# Side-chain replacements in a minibinder against Escherichia coli L-fucose mutarotase

The site on Escherichia coli L-fucose mutarotase posed a mixed chemical problem. A binder had to cover nonpolar leucine, proline and alanine side chains while accommodating charged residues and exposed backbone, much of it in loops and at the ends of the chain.

Target sequence: MLKTISPLISPELLKVLAEMGHGDEIIFSDAHFPAHSMGPQVIRADGLLVSDLLQAIIPLFELDSYAPPLVMMAAVEGDTLDPEVERRYRNALSLQAPCPDIIRINRFAFYERAQKAFAIVITGERAKYGNILLKKGVTP

Starting minibinder of 65 residues: NSEREYLSGIFGFLMRLLVRVNQQIREVEESGLSEEEKEERLAALRKRASILERAISEVEEKMNQ

Modelled complex:
Amino acid sequence: MLKTISPLISPELLKVLAEMGHGDEIIFSDAHFPAHSMGPQVIRADGLLVSDLLQAIIPLFELDSYAPPLVMMAAVEGDTLDPEVERRYRNALSLQAPCPDIIRINRFAFYERAQKAFAIVITGERAKYGNILLKKGVTP
Amino acid sequence: NSEREYLSGIFGFLMRLLVRVNQQIREVEESGLSEEEKEERLAALRKRASILERAISEVEEKMNQ
Repeated sequence: MLKTISPLISPELLKVLAEMGHGDEIIFSDAHFPAHSMGPQVIRADGLLVSDLLQAIIPLFELDSYAPPLVMMAAVEGDTLDPEVERRYRNALSLQAPCPDIIRINRFAFYERAQKAFAIVITGERAKYGNILLKKGVTP
Repeated sequence: NSEREYLSGIFGFLMRLLVRVNQQIREVEESGLSEEEKEERLAALRKRASILERAISEVEEKMNQ
């Protein structure tokens, strides 16, 4: 394992990050997300939190500047969002300055987008509405 | 061999990221942003560049073993 690259980033994840091109998307999902039924390759990160993985990968990930690069699910009707989840995720991405706004899309739109992702990282995250999609920016 | 191919791919990836970060530093330095906003963005970019430079050195060292 390389010392400077976080040990939370598996060889499989690091390869995915290196292979993704401009506009490709990666999802860091909660533990209950149906990752294996979406179609894209699945990287398991059981026992890890989304925020820890986001903090680990942000030095190696250029967020897109042409379209909103941070996407999460909107709450279904009658439900509410816990603001601490978004705060933790934005704090984890603080190396990006300024950190882009997180946009919220409905659950079915998120599933459709997930089917086209480059990869889905299933984590041990338990927070409600804790799935986040990142869009990769321009590679030089 | 597969380890050498893997490390070579990671090296190329890190070098491309560093080139992009250095370009962003120049763009911020030449921008019309306020001094306060420039300082904030440059601090983040320079930290990212330092991380990438160290990672590149580690990959190079491992490739030479």

All structures and effects described here came from computational prediction of the interface, not from measurement.

The starting binder used two helices. In helix 1, Ile10, Phe13 and Leu17 covered a patch formed by target Leu14, Leu17, Ala18 and Leu60. Helix 2 ran from target Pro98 and Leu95, past Pro59, to the target's N-terminal loop. Each variant was made from, and compared with, the best design at that point, called the template.

(1) The replacement p.Tyr6Ile, in helix 1, was predicted to bind worse. The tyrosine had only grazed target Pro11 and Leu14, and the isoleucine variant could not be placed reliably. A branched aliphatic side chain may have been a poor substitute for the ring, although such light contacts explained little.

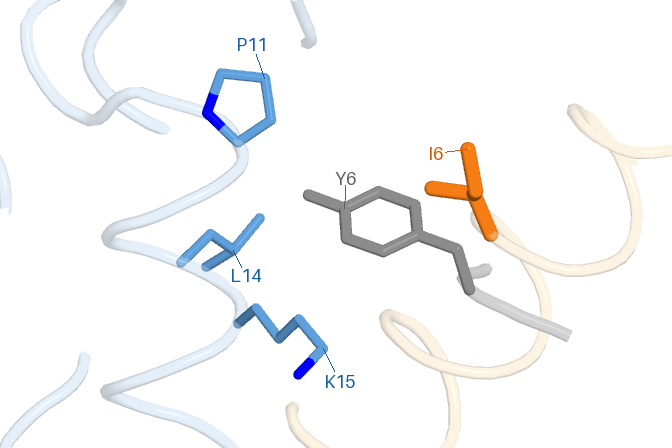
The p.Tyr6Ile site, with the old side chain in gray, the new one in orange, and target Pro11, Leu14 and Lys15 in blue. Only one of the repeated predictions is pictured each time, with dashes for its possible hydrogen bonds; only those that persist from model to model count as bonds in the text.

(2) In helix 2, p.Glu58Asp left computed binding about the same. Aspartate kept the hydrogen bonds to the backbone of target Lys3 and Thr4 and to the Thr4 side chain, but no longer packed against Leu2 or Thr4. This suggested that the hydrogen bonds mattered more than side-chain length. The template retained glutamate.

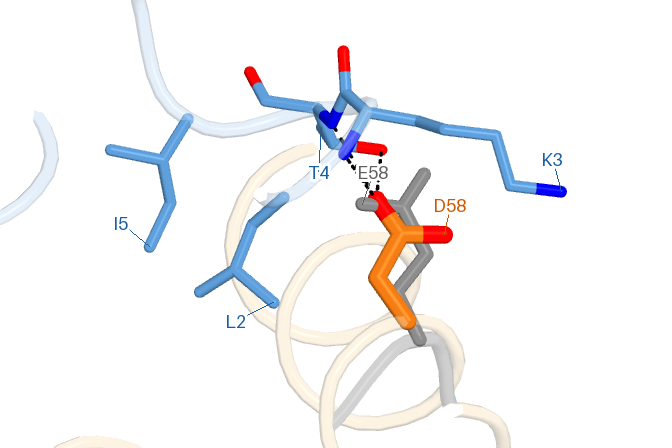
Close-up of p.Glu58Asp with target Leu2, Lys3, Thr4 and Ile5.

(3) The calculation disfavored p.Tyr6Pro. The ring beside target Pro11 and Leu14 was removed, and no dependable arrangement of the complex emerged. Proline lacks the amide hydrogen used in helical hydrogen bonding, so it may also have disturbed helix 1.

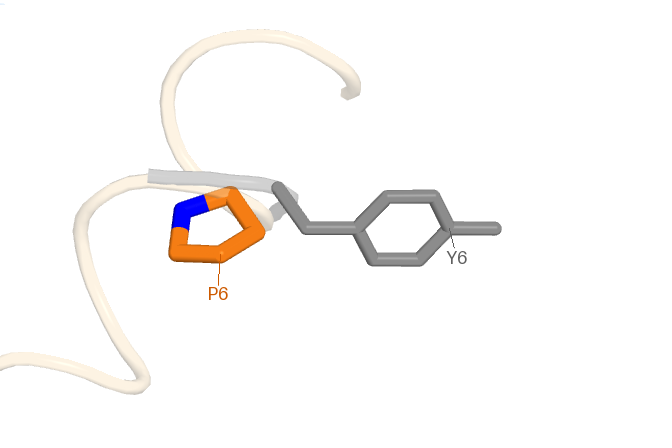
Close-up of p.Tyr6Pro, with the old binder superimposed on the new pose.

(4) With p.Arg48Tyr, in helix 2, computed binding went down. Arginine had hydrogen-bonded to target Gln96 and the backbone of Ile58 and Phe61, while lying against Pro59 and Leu95. The variant's placement was uncertain, but a tyrosine hydroxyl probably could not replace a guanidinium group, which donates hydrogen bonds in several directions.

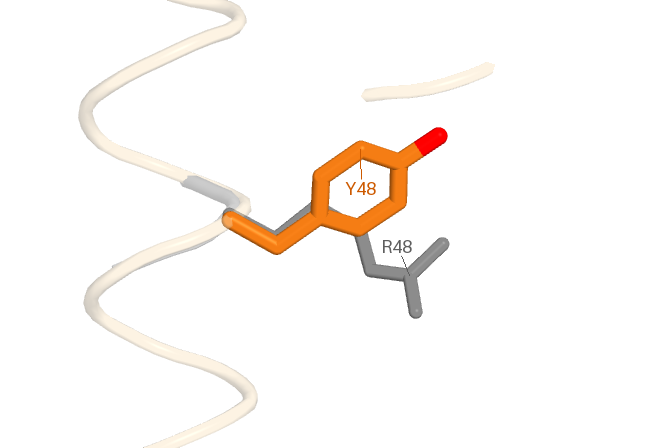
The p.Arg48Tyr site, with the old binder overlaid on the new pose.

(5) The charge reversal p.Glu40Arg came out level with the template and was not kept. This helix 2 position lay at the rim, where glutamate brushed target Ala97 and arginine brushed Ala97 and Pro98. Neither charge had a partner there, which plausibly explained the indifference.

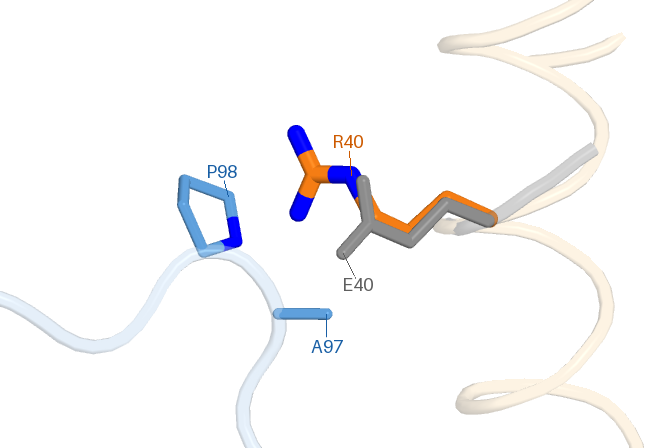
Close-up of p.Glu40Arg beside target Ala97 and Pro98.

(6) The variant p.Tyr6Trp was predicted to bind about as well as the template, which kept tyrosine. Its pose was too uncertain to show whether tryptophan also reached target Pro11 and Leu14. Set beside isoleucine and proline, the result tentatively suggested a preference for an aromatic ring at position 6.

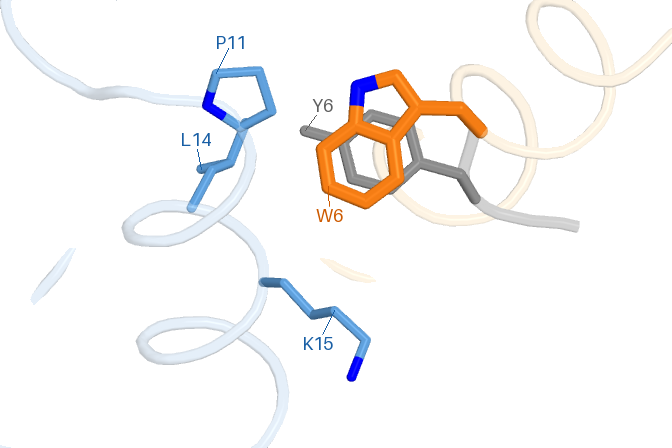
The p.Tyr6Trp site with target Pro11, Leu14 and Lys15.

(7) In helix 1, p.Arg16Ile made no appreciable difference to the prediction and was set aside. Arginine had marginal contact with target Ala18 and Pro140, and isoleucine had no consistent partner. Among other shifts, binder Arg20 moved from target Pro140 to His22. Position 16 appeared to contribute little in this template.

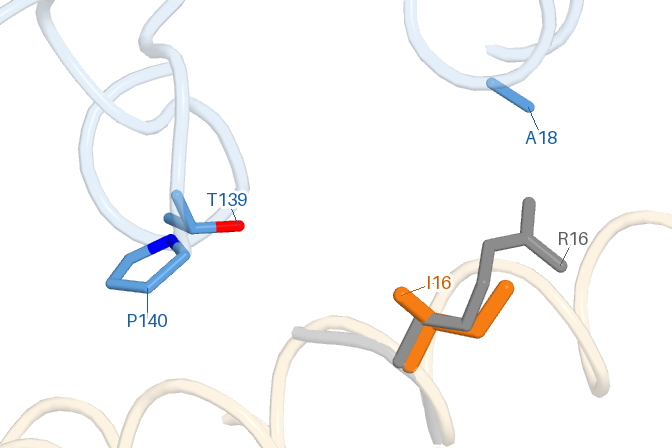
Close-up of p.Arg16Ile with target Ala18, Thr139 and Pro140.

(8) The replacement p.Arg41Glu, in helix 2, came out behind in the prediction. Arginine had rested against target Pro98, whereas the glutamate variant had no well-defined binding mode. Either the shorter reach or the reversed charge could have been responsible.

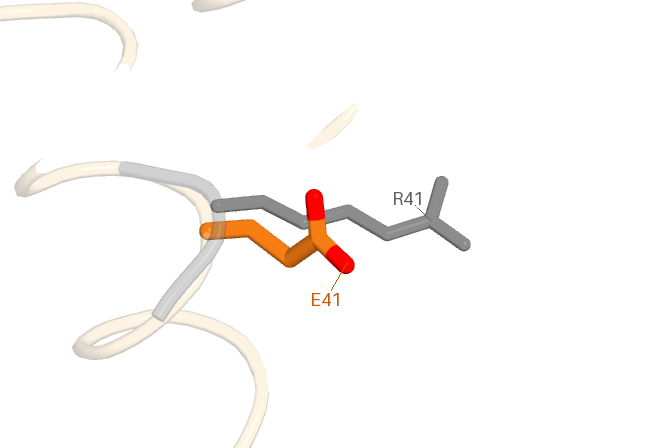
The p.Arg41Glu site, with the old binder aligned to the new pose.

(9) At the same position, p.Arg41Trp was predicted to bind more weakly. Aromatic rings often stack on proline, but no trustworthy pose showed tryptophan taking over the contact with target Pro98. Together, the two replacements suggested that arginine's flexible length or positive charge suited this loop.

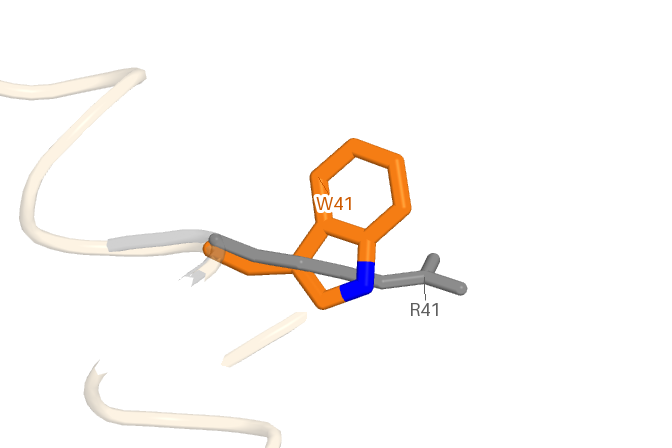
Close-up of p.Arg41Trp, with the old binder laid over the new pose.

(10) Introducing p.Ala44Leu into helix 2 lowered computed binding. Alanine had just reached target Leu95 and Ala97, and the leucine variant could not be positioned with confidence. The space against this loop may have been too narrow for a larger side chain, even a nonpolar one.

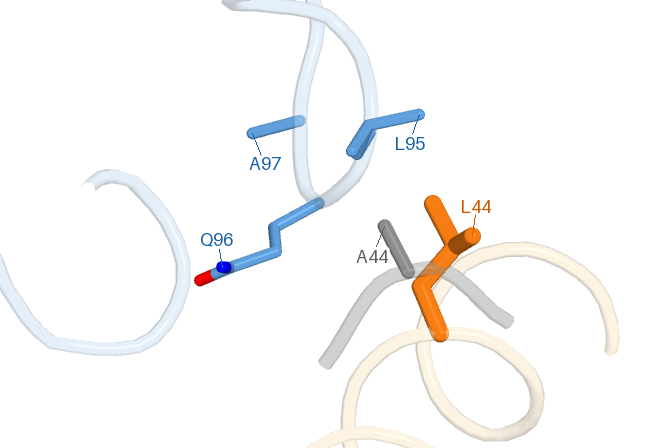
The p.Ala44Leu site with target Leu95, Gln96 and Ala97.

(11) In helix 1, p.Phe13Trp was neither favored nor disfavored by the calculation. Tryptophan preserved the packing against target Leu17, Ala18 and Leu60 and extended it to Leu14. Meanwhile, binder Arg48 lost contacts with target Pro59 and Phe61, and binder Glu58 lost its packing against Lys3, possibly offsetting the gain. Phenylalanine stayed in the template.

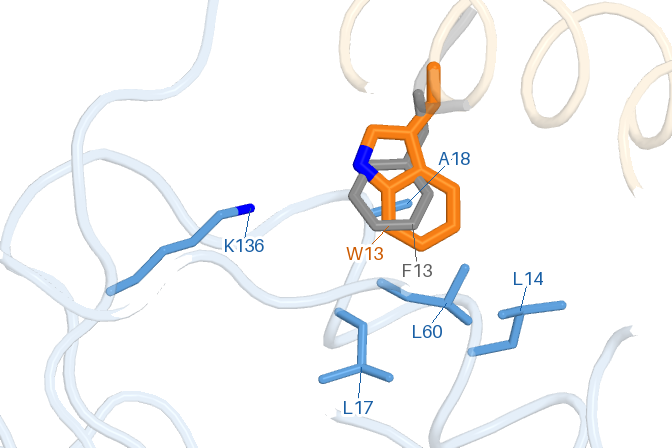
Close-up of p.Phe13Trp among target Leu14, Leu17, Ala18, Leu60 and Lys136.

(12) The helix 2 replacement p.Lys47Glu was predicted to bind slightly better and was carried forward. Both side chains lay against target Leu95, presumably through their methylene groups, and binder Ala44 now packed there too. A closer fit to the loop may have produced the small gain, since the new charge had no evident partner.

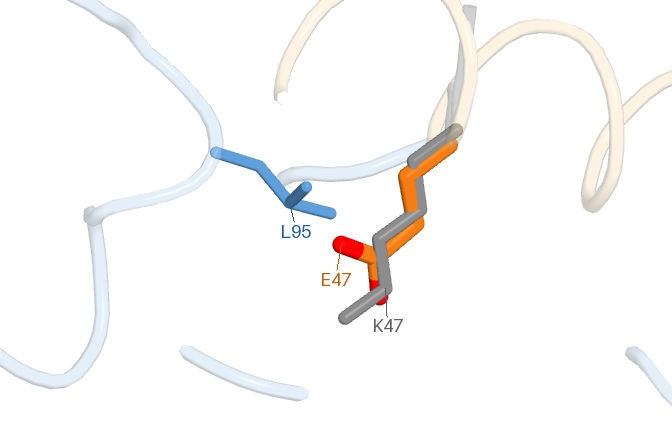
The p.Lys47Glu site beside target Leu95.

(13) Made from this new template, p.Glu47Ile was predicted to bind worse. Although isoleucine is chemically similar to target Leu95, which glutamate had contacted, the variant gave no reliable pose. Lysine and glutamate both have flexible stems and charged tips, which may have suited the position better than a rigid, β-branched group.

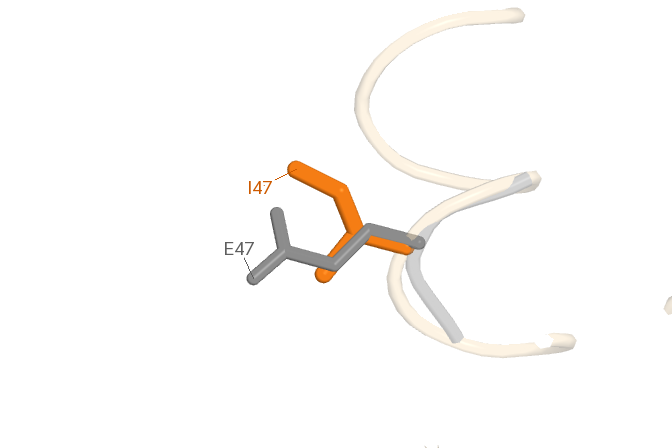
Close-up of p.Glu47Ile, with the old binder superimposed on the new pose.

(14) With p.Phe13Ile, computed binding went down sharply. Phenylalanine had covered target Leu17, Ala18 and Leu60, and with isoleucine the binder's position became uncertain. Because tryptophan had been tolerated, this patch seemed to need a broad aromatic surface, with hydrophobicity alone being insufficient.

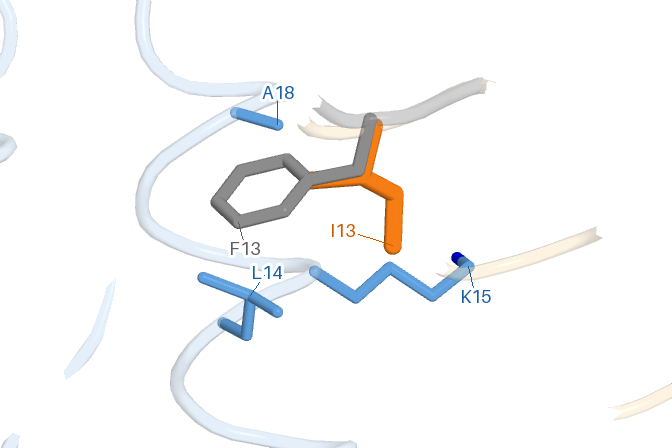
The p.Phe13Ile site with target Leu14, Lys15 and Ala18, the old binder being overlaid on the new pose.

(15) The variant p.Gln24Arg, in helix 1, came out ahead in the prediction and became the template. Glutamine had hydrogen-bonded to target Glu62, whereas arginine only skimmed Gln96, and binder Arg48 lost its hydrogen bond to the target Ile58 backbone. These contacts did not explain the gain. Attraction between the added positive charge and target Glu62 was one possibility.

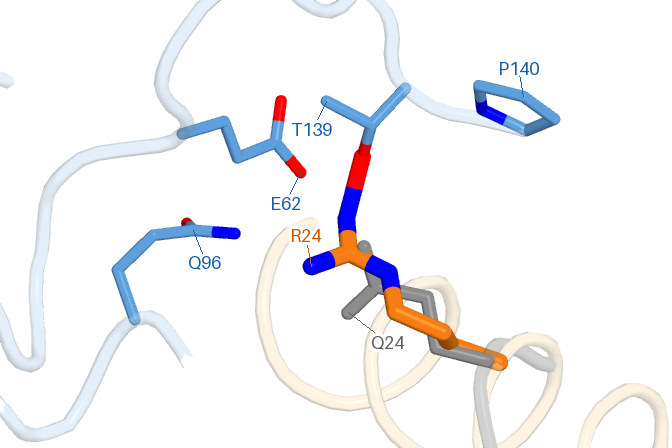
Close-up of p.Gln24Arg with target Glu62, Gln96, Thr139 and Pro140.

(16) Near the end of binder helix 2, p.Lys62Glu was predicted to bind far more tightly and was adopted. Lysine had scarcely reached target Met1, but glutamate hydrogen-bonded to the Met1 backbone and packed against Met1 and Leu2. A carboxylate can accept a hydrogen bond from backbone nitrogen and complement a positively charged amino terminus, which probably gave it the advantage.

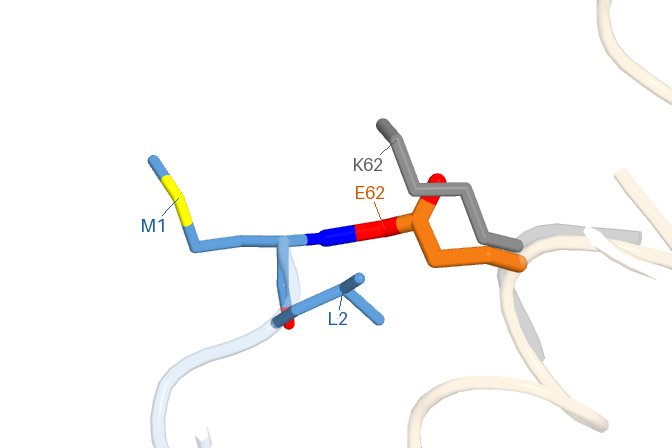
The binder's p.Lys62Glu site with target Met1 and Leu2.

(17) In helix 1, p.Gly9Glu was strongly disfavored by the calculation and was not kept. Glycine had made no persistent contact. Glutamate formed a salt bridge with target Lys15 but also approached the like charge of target Glu19. Binder Tyr6 lost its packing against Lys15, binder Arg16 and Val19 lost theirs against Pro140, and binder Arg20 came near target Lys136. Repulsion and lost packing apparently outweighed both the salt bridge and new contacts with target Thr139.

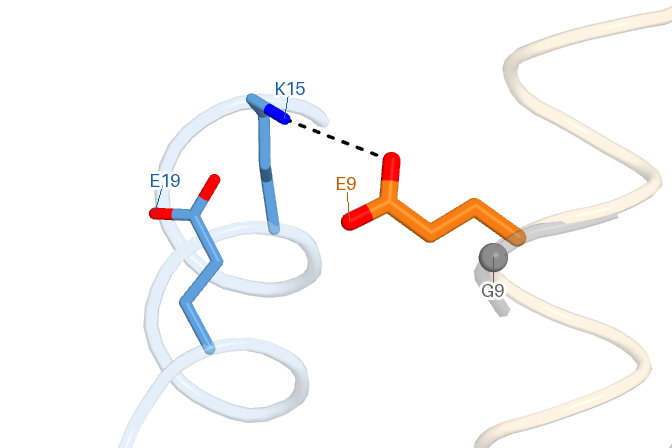
Close-up of p.Gly9Glu with target Lys15 and Glu19.

The best design overall was variant 16, which combined p.Lys47Glu, p.Gln24Arg and p.Lys62Glu.

Final sequence: NSEREYLSGIFGFLMRLLVRVNQRIREVEESGLSEEEKEERLAALRERASILERAISEVEEEMNQ

It was predicted to bind far better than the starting design, with moderate confidence in the modelled interface. In this complex, binder Arg20, Arg24 and Arg48 all formed salt bridges with target Glu62, consistent with an electrostatic role for Arg24.

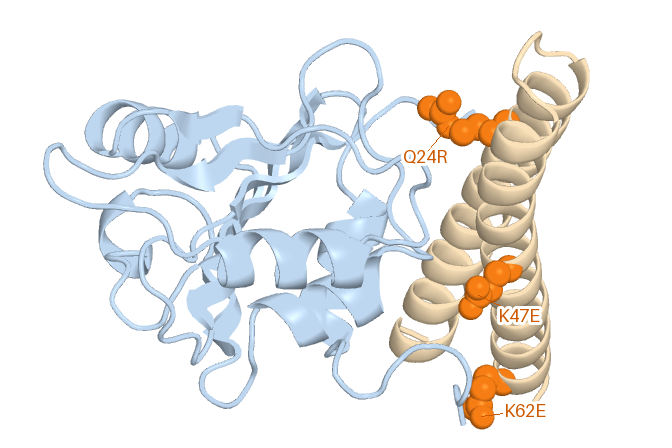
The whole final complex, with the target in pale blue, the binder in pale orange and side chains that differ from the start as orange spheres.

The predictions favored a binder that served three regions of the target. The nonpolar patch around target Leu14, Leu17, Ala18 and Leu60 called for an aromatic residue at binder position 13, flanked by Ile10 and Leu17, which were not varied. Target Glu62 and the neighboring backbone were best met by arginines at binder positions 24 and 48. The target's N-terminal loop favored carboxylates as hydrogen-bond acceptors, with glutamate at binder position 62 and either glutamate or aspartate at 58.

Around these regions, the calculation preferred an aromatic ring at binder position 6, arginine at 41, alanine at 44 and, slightly, glutamate at 47, while tolerating the changes tried at 16 and 40. It argued against isoleucine at 6, 13 or 47, proline at 6, glutamate or tryptophan at 41, leucine at 44 and tyrosine at 48. It also weighed heavily against glutamate at 9, where the available salt bridge lay beside a like charge.